# Editing an antibody Fv against acyl carrier protein

The target is acyl carrier protein from Aerococcaceae.

Target sequence: MPQTQEVFQTVQRLIVERFGLTEDKVTNEMTFEDLGADSIDVFELIMELEDTFSVQFEDSRIEALKNVGDVVTYIDQLTP

Starting Fv, with heavy (HC) and light (LC) chains each numbered sequentially: VH: QVQLQESGAGLVKPSETLSLTCGVAGGSISKSLSSWIRQPPGKGLEWIGEIYAGRMRIYNPSLKSRVTISVDTSKSQFSLKLSSVTAADTAVYYCARIDREDRRGVGFDYWGQGTLVTVSS VL: DIQMTQSPSILSASVGDRVTITCRASQSIGNRLAWYQQKPGKAPTLVIYDATSLESGVPSRFSGTESGTEFTLTISSLQPDDFATYYCQQHGGFYITFGQGTKLEIK

Modelled complex:
């Protein structure tokens, strides 16, 4: 079962790769608006996370995920 | 190369459900953003909602309680249901799609020709 | 919600004129803006994507600009085929919104 720090690091790496940032720019407080992400960007990141963590996000919860920390917390909830 | 065609009833009674289907030819639903957009006669365009990769849905917040978008990948179709309609829902309804491999989320490349749906008592 | 304010609502012009249509976003959207042309009784067609990129098959007299939250569509020398209604559209966040439209009429 992954720990929250491992979840964050994995999410951080995927964001770095997708958006061409450096790791130090990605924080828990970083929003998808900060990234300039549209709905497709977010959906593709979520699909990568689902594959990586072997979980499935509820479609109704996606709009409530506003920043990186929300994503990490939600993945923790899905991975007992 | 991709062609979209709307179909469904053109006349719907108030309080009933508007139901439309968009047939997709020459492309794949599984890696695309598919959307419904409407235009009341003589007025502007209003985005209704979208479905990405046949699964993930986002709806216009002003319509969210009444909208369902679904997909049938075996028939290459996606659908709109809009419940509890009123005269304000009279519009030309378009299906539209983003199908660009190298693009991220802006500019619908493909549109159906549109279908008028009239809500009349 | 991101609102798009499009101006003018109606623009009268002559063949050969240079015309500019403006959309202003209520907040930053980066380059996530498209422009469409719509003729009566027809579906919209894409003219500009990503704020400044010309769609395939669109004449080079069309161009788009981006400055902060202000976006423009310019037609450098208006042709008869260009009289239509134009819409901007943003996708800078989860929700898509359109400008109210600009009807470009023959003077």
């Amino acid at each position: 079962m992954p720990q929250t720090q491992e979840v964050f690091q994995t999410v951080q790496r995927l964001i770095v790769e997708r958006f061409g940032l450096t790791e130090d720019k990605v924080t828990n407080e970083m929003t998808f608006e900060d990234l300039g992400a549209d709905s497709i960007d977010v959906f593709e990141l979520i699909m990568e996370l689902e594959d990586t963590f072997s979980v499935q996000f509820e479609d109704s919860r996606i709009e409530a995920l506003k920043n990186v920390g929300d994503v990490v917390t939600y993945i923790d909830q899905l991975t007992p | 190369q991709v062609q979209l065609q709307e179909s469904g009833a053109g006349l719907v009674k108030p309080s009933e459900t508007l139901s439309l289907t968009c047939g997709v030819a020459g492309g794949s639903i599984s890696k695309s953003l598919s959307s419904w957009i409407r235009q009341p006669p003589g007025k502007g365009l209003e985005w209704i909602g979208e479905i990405y990769a046949g699964r993930m849905r986002i709806y216009n917040p002003s319509l969210k309680s009444r909208v369902t978008i679904s997909v049938d990948t075996s028939k290459s179709q996606f659908s709109l249901k809009l419940s509890s309609v009123t005269a304000a829902d009279t519009a030309v309804y378009y299906c539209a799609r983003i199908d660009r491999e190298d693009r991220r989320g802006v500019g619908f490349d493909y549109w159906g020709q549109g279908t008028l749906v009239t809500v009349s008592s | 919600d991101i609102q798009m304010t499009q101006s003018p609502s109606i623009l009268s012009a002559s063949v050969g004129d240079r015309v500019t249509i403006t959309c202003r976003a209520s907040q930053s959207i980066g380059n996530r803006l498209a422009w469409y042309q719509q003729k009566p009784g027809k579906a919209p067609t894409l003219v500009i994507y990503d704020a400044t990129s010309l769609e395939s098959g669109v004449p080079s007299r069309f161009s788009g600009t981006e400055s902060g939250t202000e976006f423009t569509l310019t037609i450098s020398s208006l042709q008869p085929d260009d009289f239509a209604t134009y819409y901007c559209q943003q996708h800078g966040g989860f929700y898509i919104t359109f400008g109210q439209g600009t009807k470009l009429e023959i003077k």

All structures and binding outcomes here are computed predictions, and none comes from an experiment.

## Round 1: HC L33W

HC L33, in CDR-H1, rests against target I40. Replacing it with tryptophan is predicted to be deleterious. The indole reaches target I40 and F43, but HC Y52 loses I40, suggesting that the bulky ring crowds its neighbour.

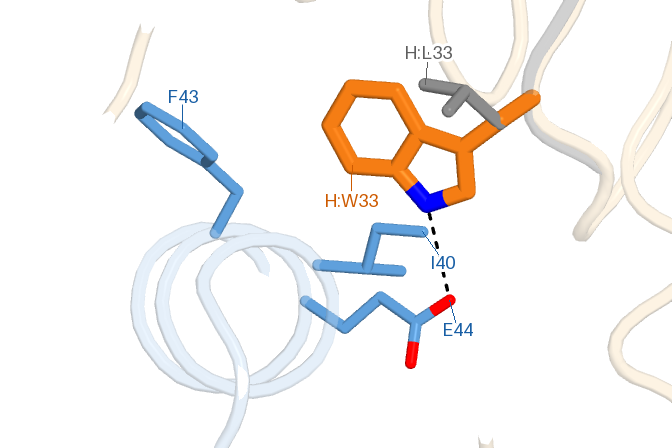
HC L33W near target I40, F43 and E44, with the old binder overlaid on the new pose (old side chain gray, new orange, target blue). Only one of the repeated predictions is pictured each time, with dashes for its possible hydrogen bonds; the text goes by what most predictions agree on, which may be fewer bonds.

## Round 2: HC Y52H

HC Y52, in CDR-H2, covers target I40, F43, E44 and M47 and hydrogen-bonds to E44. Histidine is predicted to be neutral and is not kept. The pose shifts, and the smaller ring retains I40 and F43 while bonding to target S39, which may offset the lost contacts.

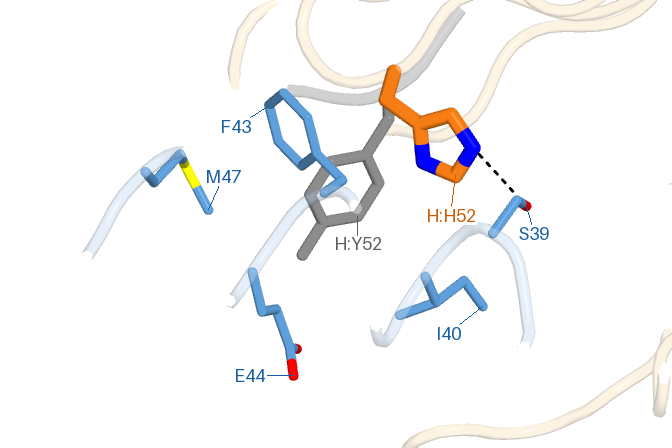
HC Y52H with target S39, I40, F43, E44 and M47.

## Round 3: LC G93R

LC G93, in CDR-L3, only grazes target A37, D38 and S39. Arginine brings a predicted gain and enters the working design. It makes little contact itself, so the benefit may be indirect: HC R100 now meets target I40 and forms salt bridges with D38 and D41, although some polar contacts elsewhere disappear.

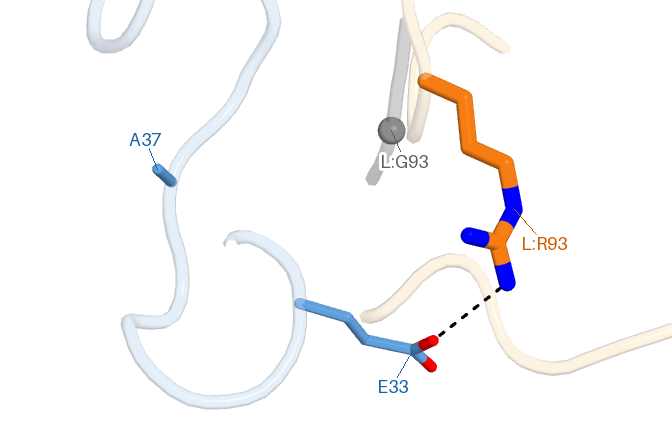
LC G93R beside target E33 and A37.

## Round 4: LC R93F

The new LC R93 just brushes target E33 and S39. Phenylalanine gives a large predicted gain and is carried forward. Its ring settles against target F32, E33, A37, D38, S39 and V42, probably filling a partly hydrophobic patch that glycine and arginine leave open.

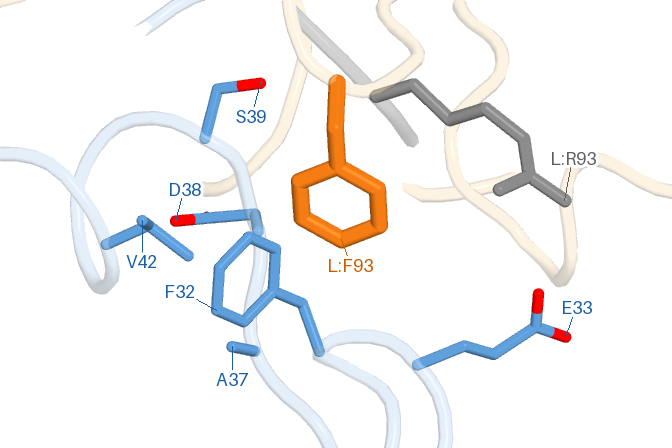
LC R93F among target F32, E33, A37, D38, S39 and V42.

## Round 5: LC F94L

Next along the loop, LC F94 contacts target S39, V42, F43, I62 and E63. Leucine is predicted to be strongly deleterious and is dropped. It loses S39 and V42, while LC F93 loses target A37. In this version of the loop, the smaller side chain apparently cannot span the site.

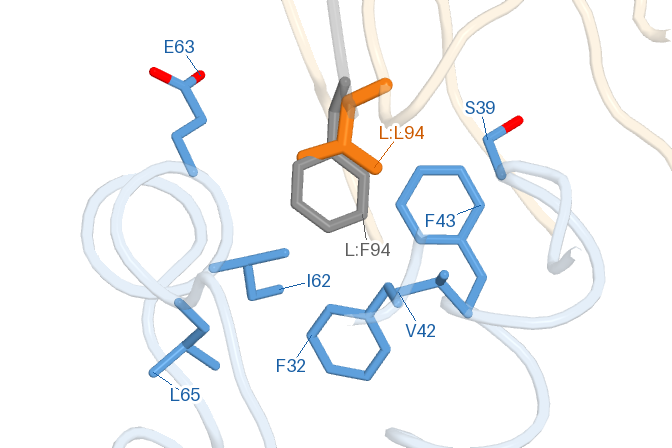
LC F94L with target residues including S39, V42, F43, I62 and E63.

## Round 6: HC A53Q/G105R and LC G30K

HC A53 touches target M47, while HC G105 (CDR-H3) and LC G30 (CDR-L1) skim target D38 and E33 respectively. The combination is a predicted loss and is set aside. HC Q53 keeps M47, HC R105 pairs with target D38 and D41, and LC K30 bonds to the target G36 backbone. However, HC L33 loses target I40 and F43. That lost hydrophobic contact may outweigh the new salt bridges, though no single edit can be blamed.

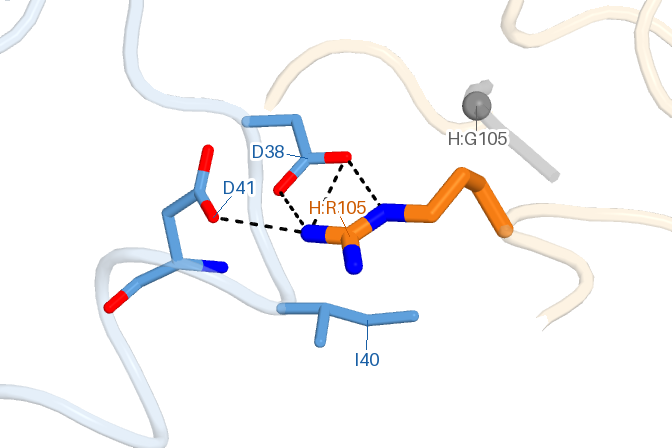
HC G105R near target D38, I40 and D41.

## Round 7: HC R55F/I58Y and LC H91D

In CDR-H2, HC R55 forms a salt bridge with target E50, and HC I58 lies against target F43 and E63. LC H91 contacts target S39. A large predicted loss leaves the working design unchanged. The variant cannot be placed reliably, so its contacts are unknown. Removing a positive charge and adding a negative one plausibly suits this acidic surface poorly.

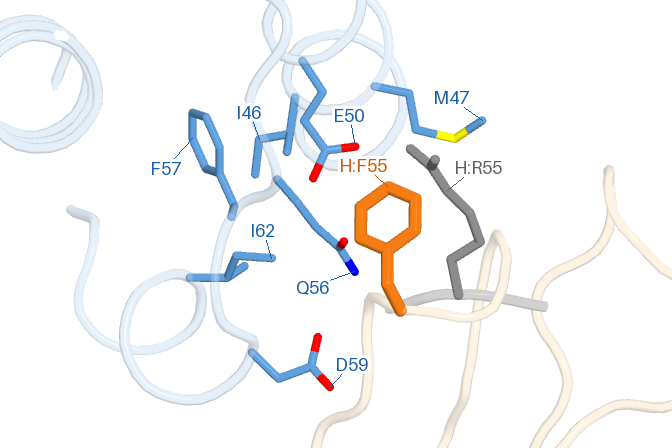
HC R55F, overlaid on the earlier design's pose, near target M47, E50, F57 and D59.

## Round 8: HC L33M and LC F93H/F94D

HC L33 now touches target I40 and F43, and the two LC phenylalanines cover a patch including target F32, V42 and I62. Together the edits are predicted to be strongly deleterious, and none is kept. The pose shifts, HC M33 holds only I40, and LC H93 scarcely reaches the target. LC D94 bonds to target S39 but sits near D38, so charge repulsion probably compounds the loss of nonpolar packing.

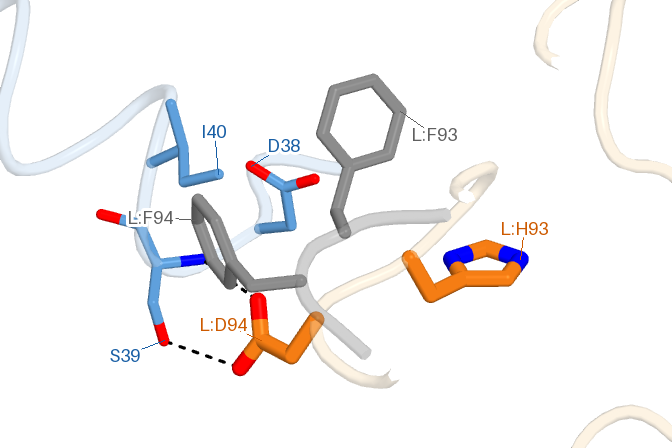
LC F93H/F94D near target D38, S39 and I40, with the old binder overlaid on the new pose.

## Round 9: HC Y52F/D99E and LC F94L

HC Y52 hydrogen-bonds to target E44, HC D99 has no stable target partner, and LC F94 spans target S39, V42, F43, I62 and E63. The result is a predicted loss, so the working design stands. HC F52 preserves the packing without the hydrogen bond, HC E99 still makes no lasting contact, and LC L94 misses F43 and I62. Either the missing bond or the reduced packing could contribute.

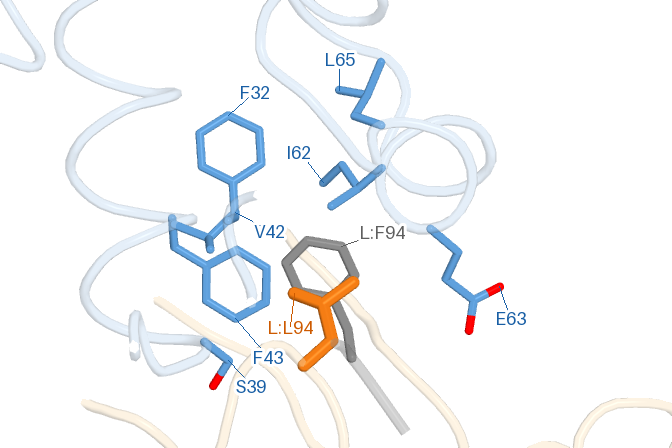
LC F94L beside target residues including V42, F43, I62 and E63.

## Round 10: LC G92L

LC G92, in CDR-L3, hydrogen-bonds through its backbone to target S39. Leucine is predicted to be neutral and is not adopted here. It trades that bond for packing against target E33 and G36, apparently an even exchange.

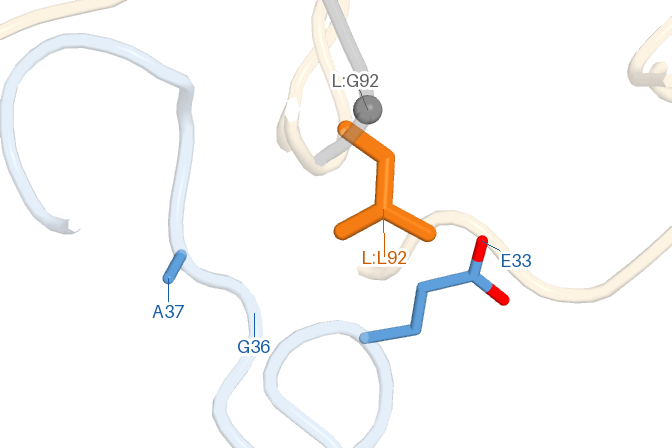
LC G92L near target E33, G36 and A37, with the old binder overlaid on the new pose.

## Round 11: LC G30K/G92L/F94L

LC G30 lightly touches target E33, LC G92 bonds to target S39, and LC F94 covers target S39, V42, F43, I62 and E63. This combination is predicted to be beneficial and becomes the working design. LC K30 meets target D34 and G36, and LC L92 meets E33 and G36. Unlike in rounds 5 and 9, LC L94 keeps all of phenylalanine's partners. The accompanying edits may seat the loop so that leucine fits, but the gain belongs to the set.

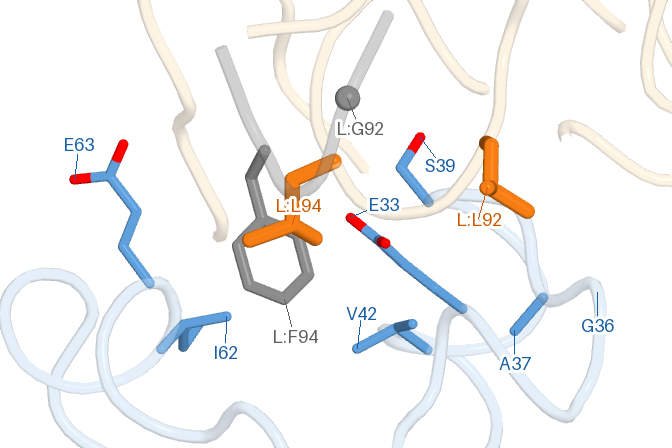
LC G92L/F94L with target E33, G36, A37, S39, V42, I62 and E63.

## Round 12: HC L33M

HC L33 still leans on target I40 and F43. Methionine alone is predicted to be neutral, and leucine stays. HC M33 and LC L94 lose F43 while HC E50 picks it up, which may partly compensate.

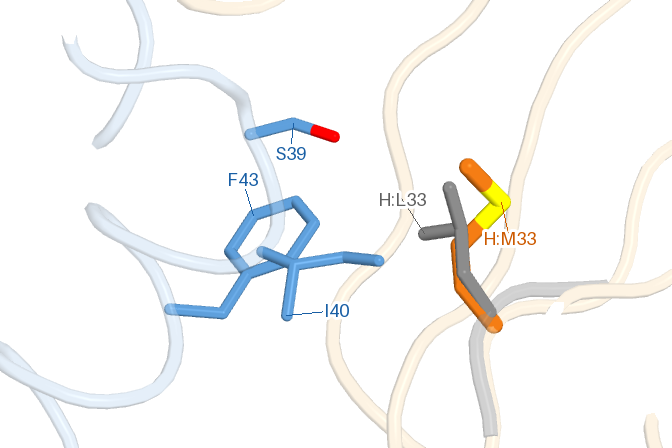
HC L33M near target S39, I40 and F43.

## Round 13: LC K30R

LC K30 lies against target D34 and G36. Arginine yields neither a predicted gain nor a loss, so lysine remains. LC R30 hydrogen-bonds to the D34 backbone, suggesting that either long, basic side chain can serve at this acidic edge.

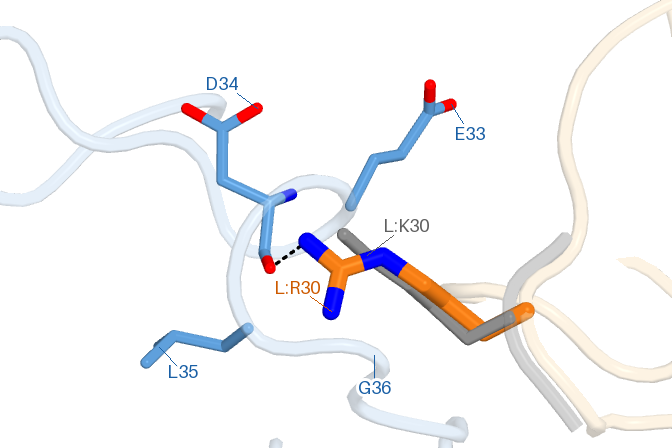
LC K30R beside target E33, D34, L35 and G36.

## Round 14: HC I58Y

HC I58 contacts target F43 and E63. Tyrosine is predicted to be deleterious and is discarded. It adds a hydrogen bond to E63 but gives up F43, and LC F93 loses target K66. The nonpolar contact seems worth more than the added bond.

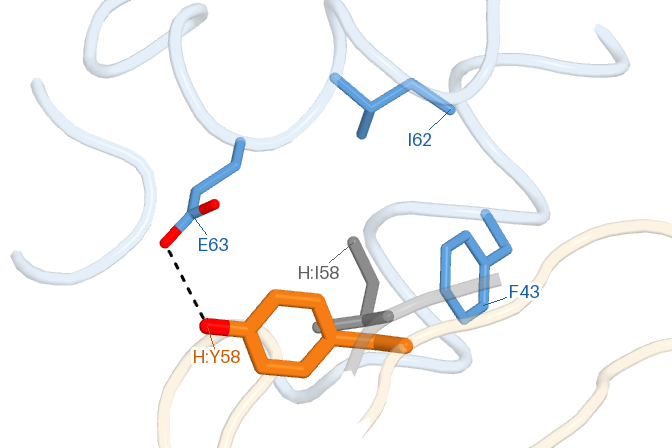
HC I58Y with target F43, I62 and E63.

## Round 15: HC Y52R and LC L92G/F93G

HC Y52 lies along the target helix from I40 to M47, and LC L92 touches target E33 and G36. LC F93 contacts target F32, V42 and K66, with backbone-to-backbone hydrogen bonds to A37 and S39. The predicted loss is large, and the edits are dropped. No dependable pose emerges. Removing two aromatic rings and loosening CDR-L3 with glycines may both contribute.

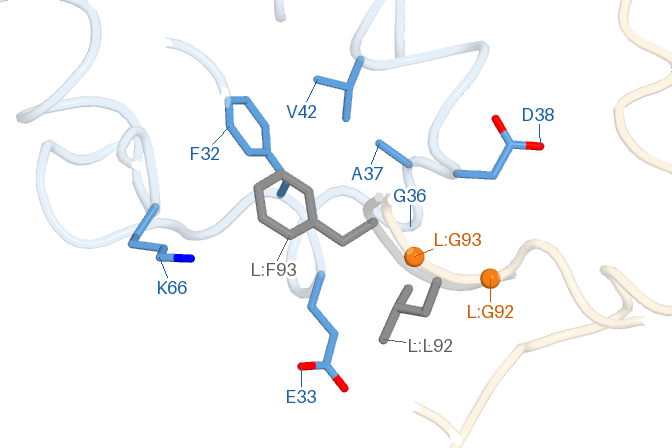
LC L92G/F93G with target residues including F32, E33, G36, V42 and K66.

## Round 16: HC R55H

HC R55 pairs with target E50. Histidine is predicted to be neutral, and arginine is retained. HC H55 loses the salt bridge and only grazes target D59, so this charge pair appears dispensable.

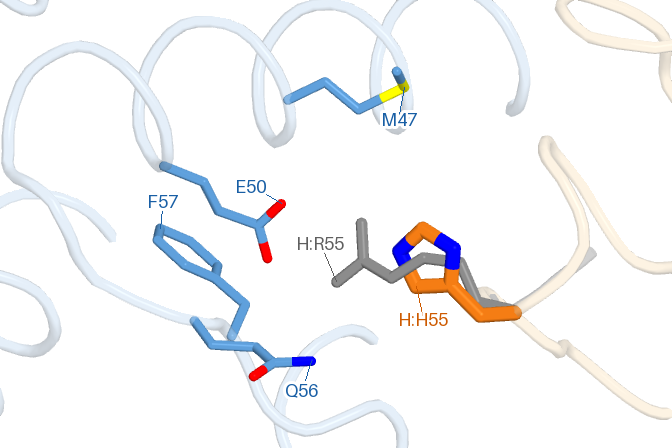
HC R55H near target M47, E50, Q56 and F57.

## The final design

The best design is that of round 11, carrying LC G30K/G92L/G93F/F94L with an unchanged HC. It shows a large predicted gain over the start, and its interface is modelled with confidence.

Final sequence: VH: QVQLQESGAGLVKPSETLSLTCGVAGGSISKSLSSWIRQPPGKGLEWIGEIYAGRMRIYNPSLKSRVTISVDTSKSQFSLKLSSVTAADTAVYYCARIDREDRRGVGFDYWGQGTLVTVSS VL: DIQMTQSPSILSASVGDRVTITCRASQSIKNRLAWYQQKPGKAPTLVIYDATSLESGVPSRFSGTESGTEFTLTISSLQPDDFATYYCQQHLFLYITFGQGTKLEIK

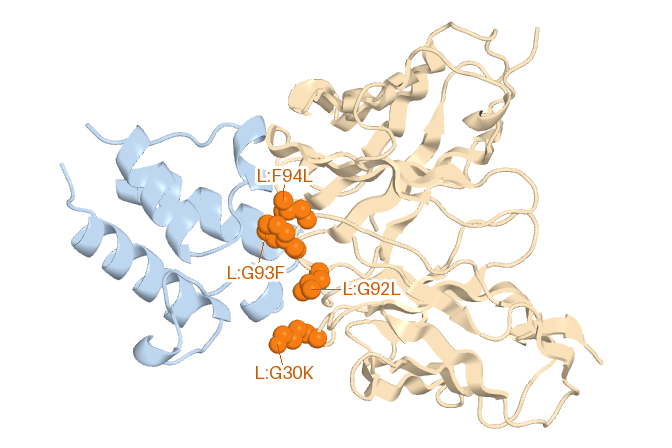
The final complex, with the target pale blue, the binder pale orange and side chains that differ from the start as orange spheres.

## What this target wants

The predictions favor hydrophobic packing bordered by polar and basic residues. The clearest preference is phenylalanine at LC 93, against target F32 and V42. LC 94 suits a hydrophobe that spans target V42, F43 and I62, with leucine favored only alongside LC K30 and LC L92. Arginine also serves at LC 30.

Around target I40 and F43, the models prefer leucine or methionine to tryptophan at HC 33, and isoleucine to tyrosine at HC 58. HC 52 accepts tyrosine or histidine. HC M56 adds nonpolar contact, and LC R32, HC R57 and HC K64 pair with target acids, although these positions are untested.

Extra salt bridges or hydrogen bonds do not ensure a predicted gain when packing is lost. The predictions particularly disfavor combinations that put aspartate in CDR-L3 near target D38 and S39, or that strip this loop of its hydrophobic side chains.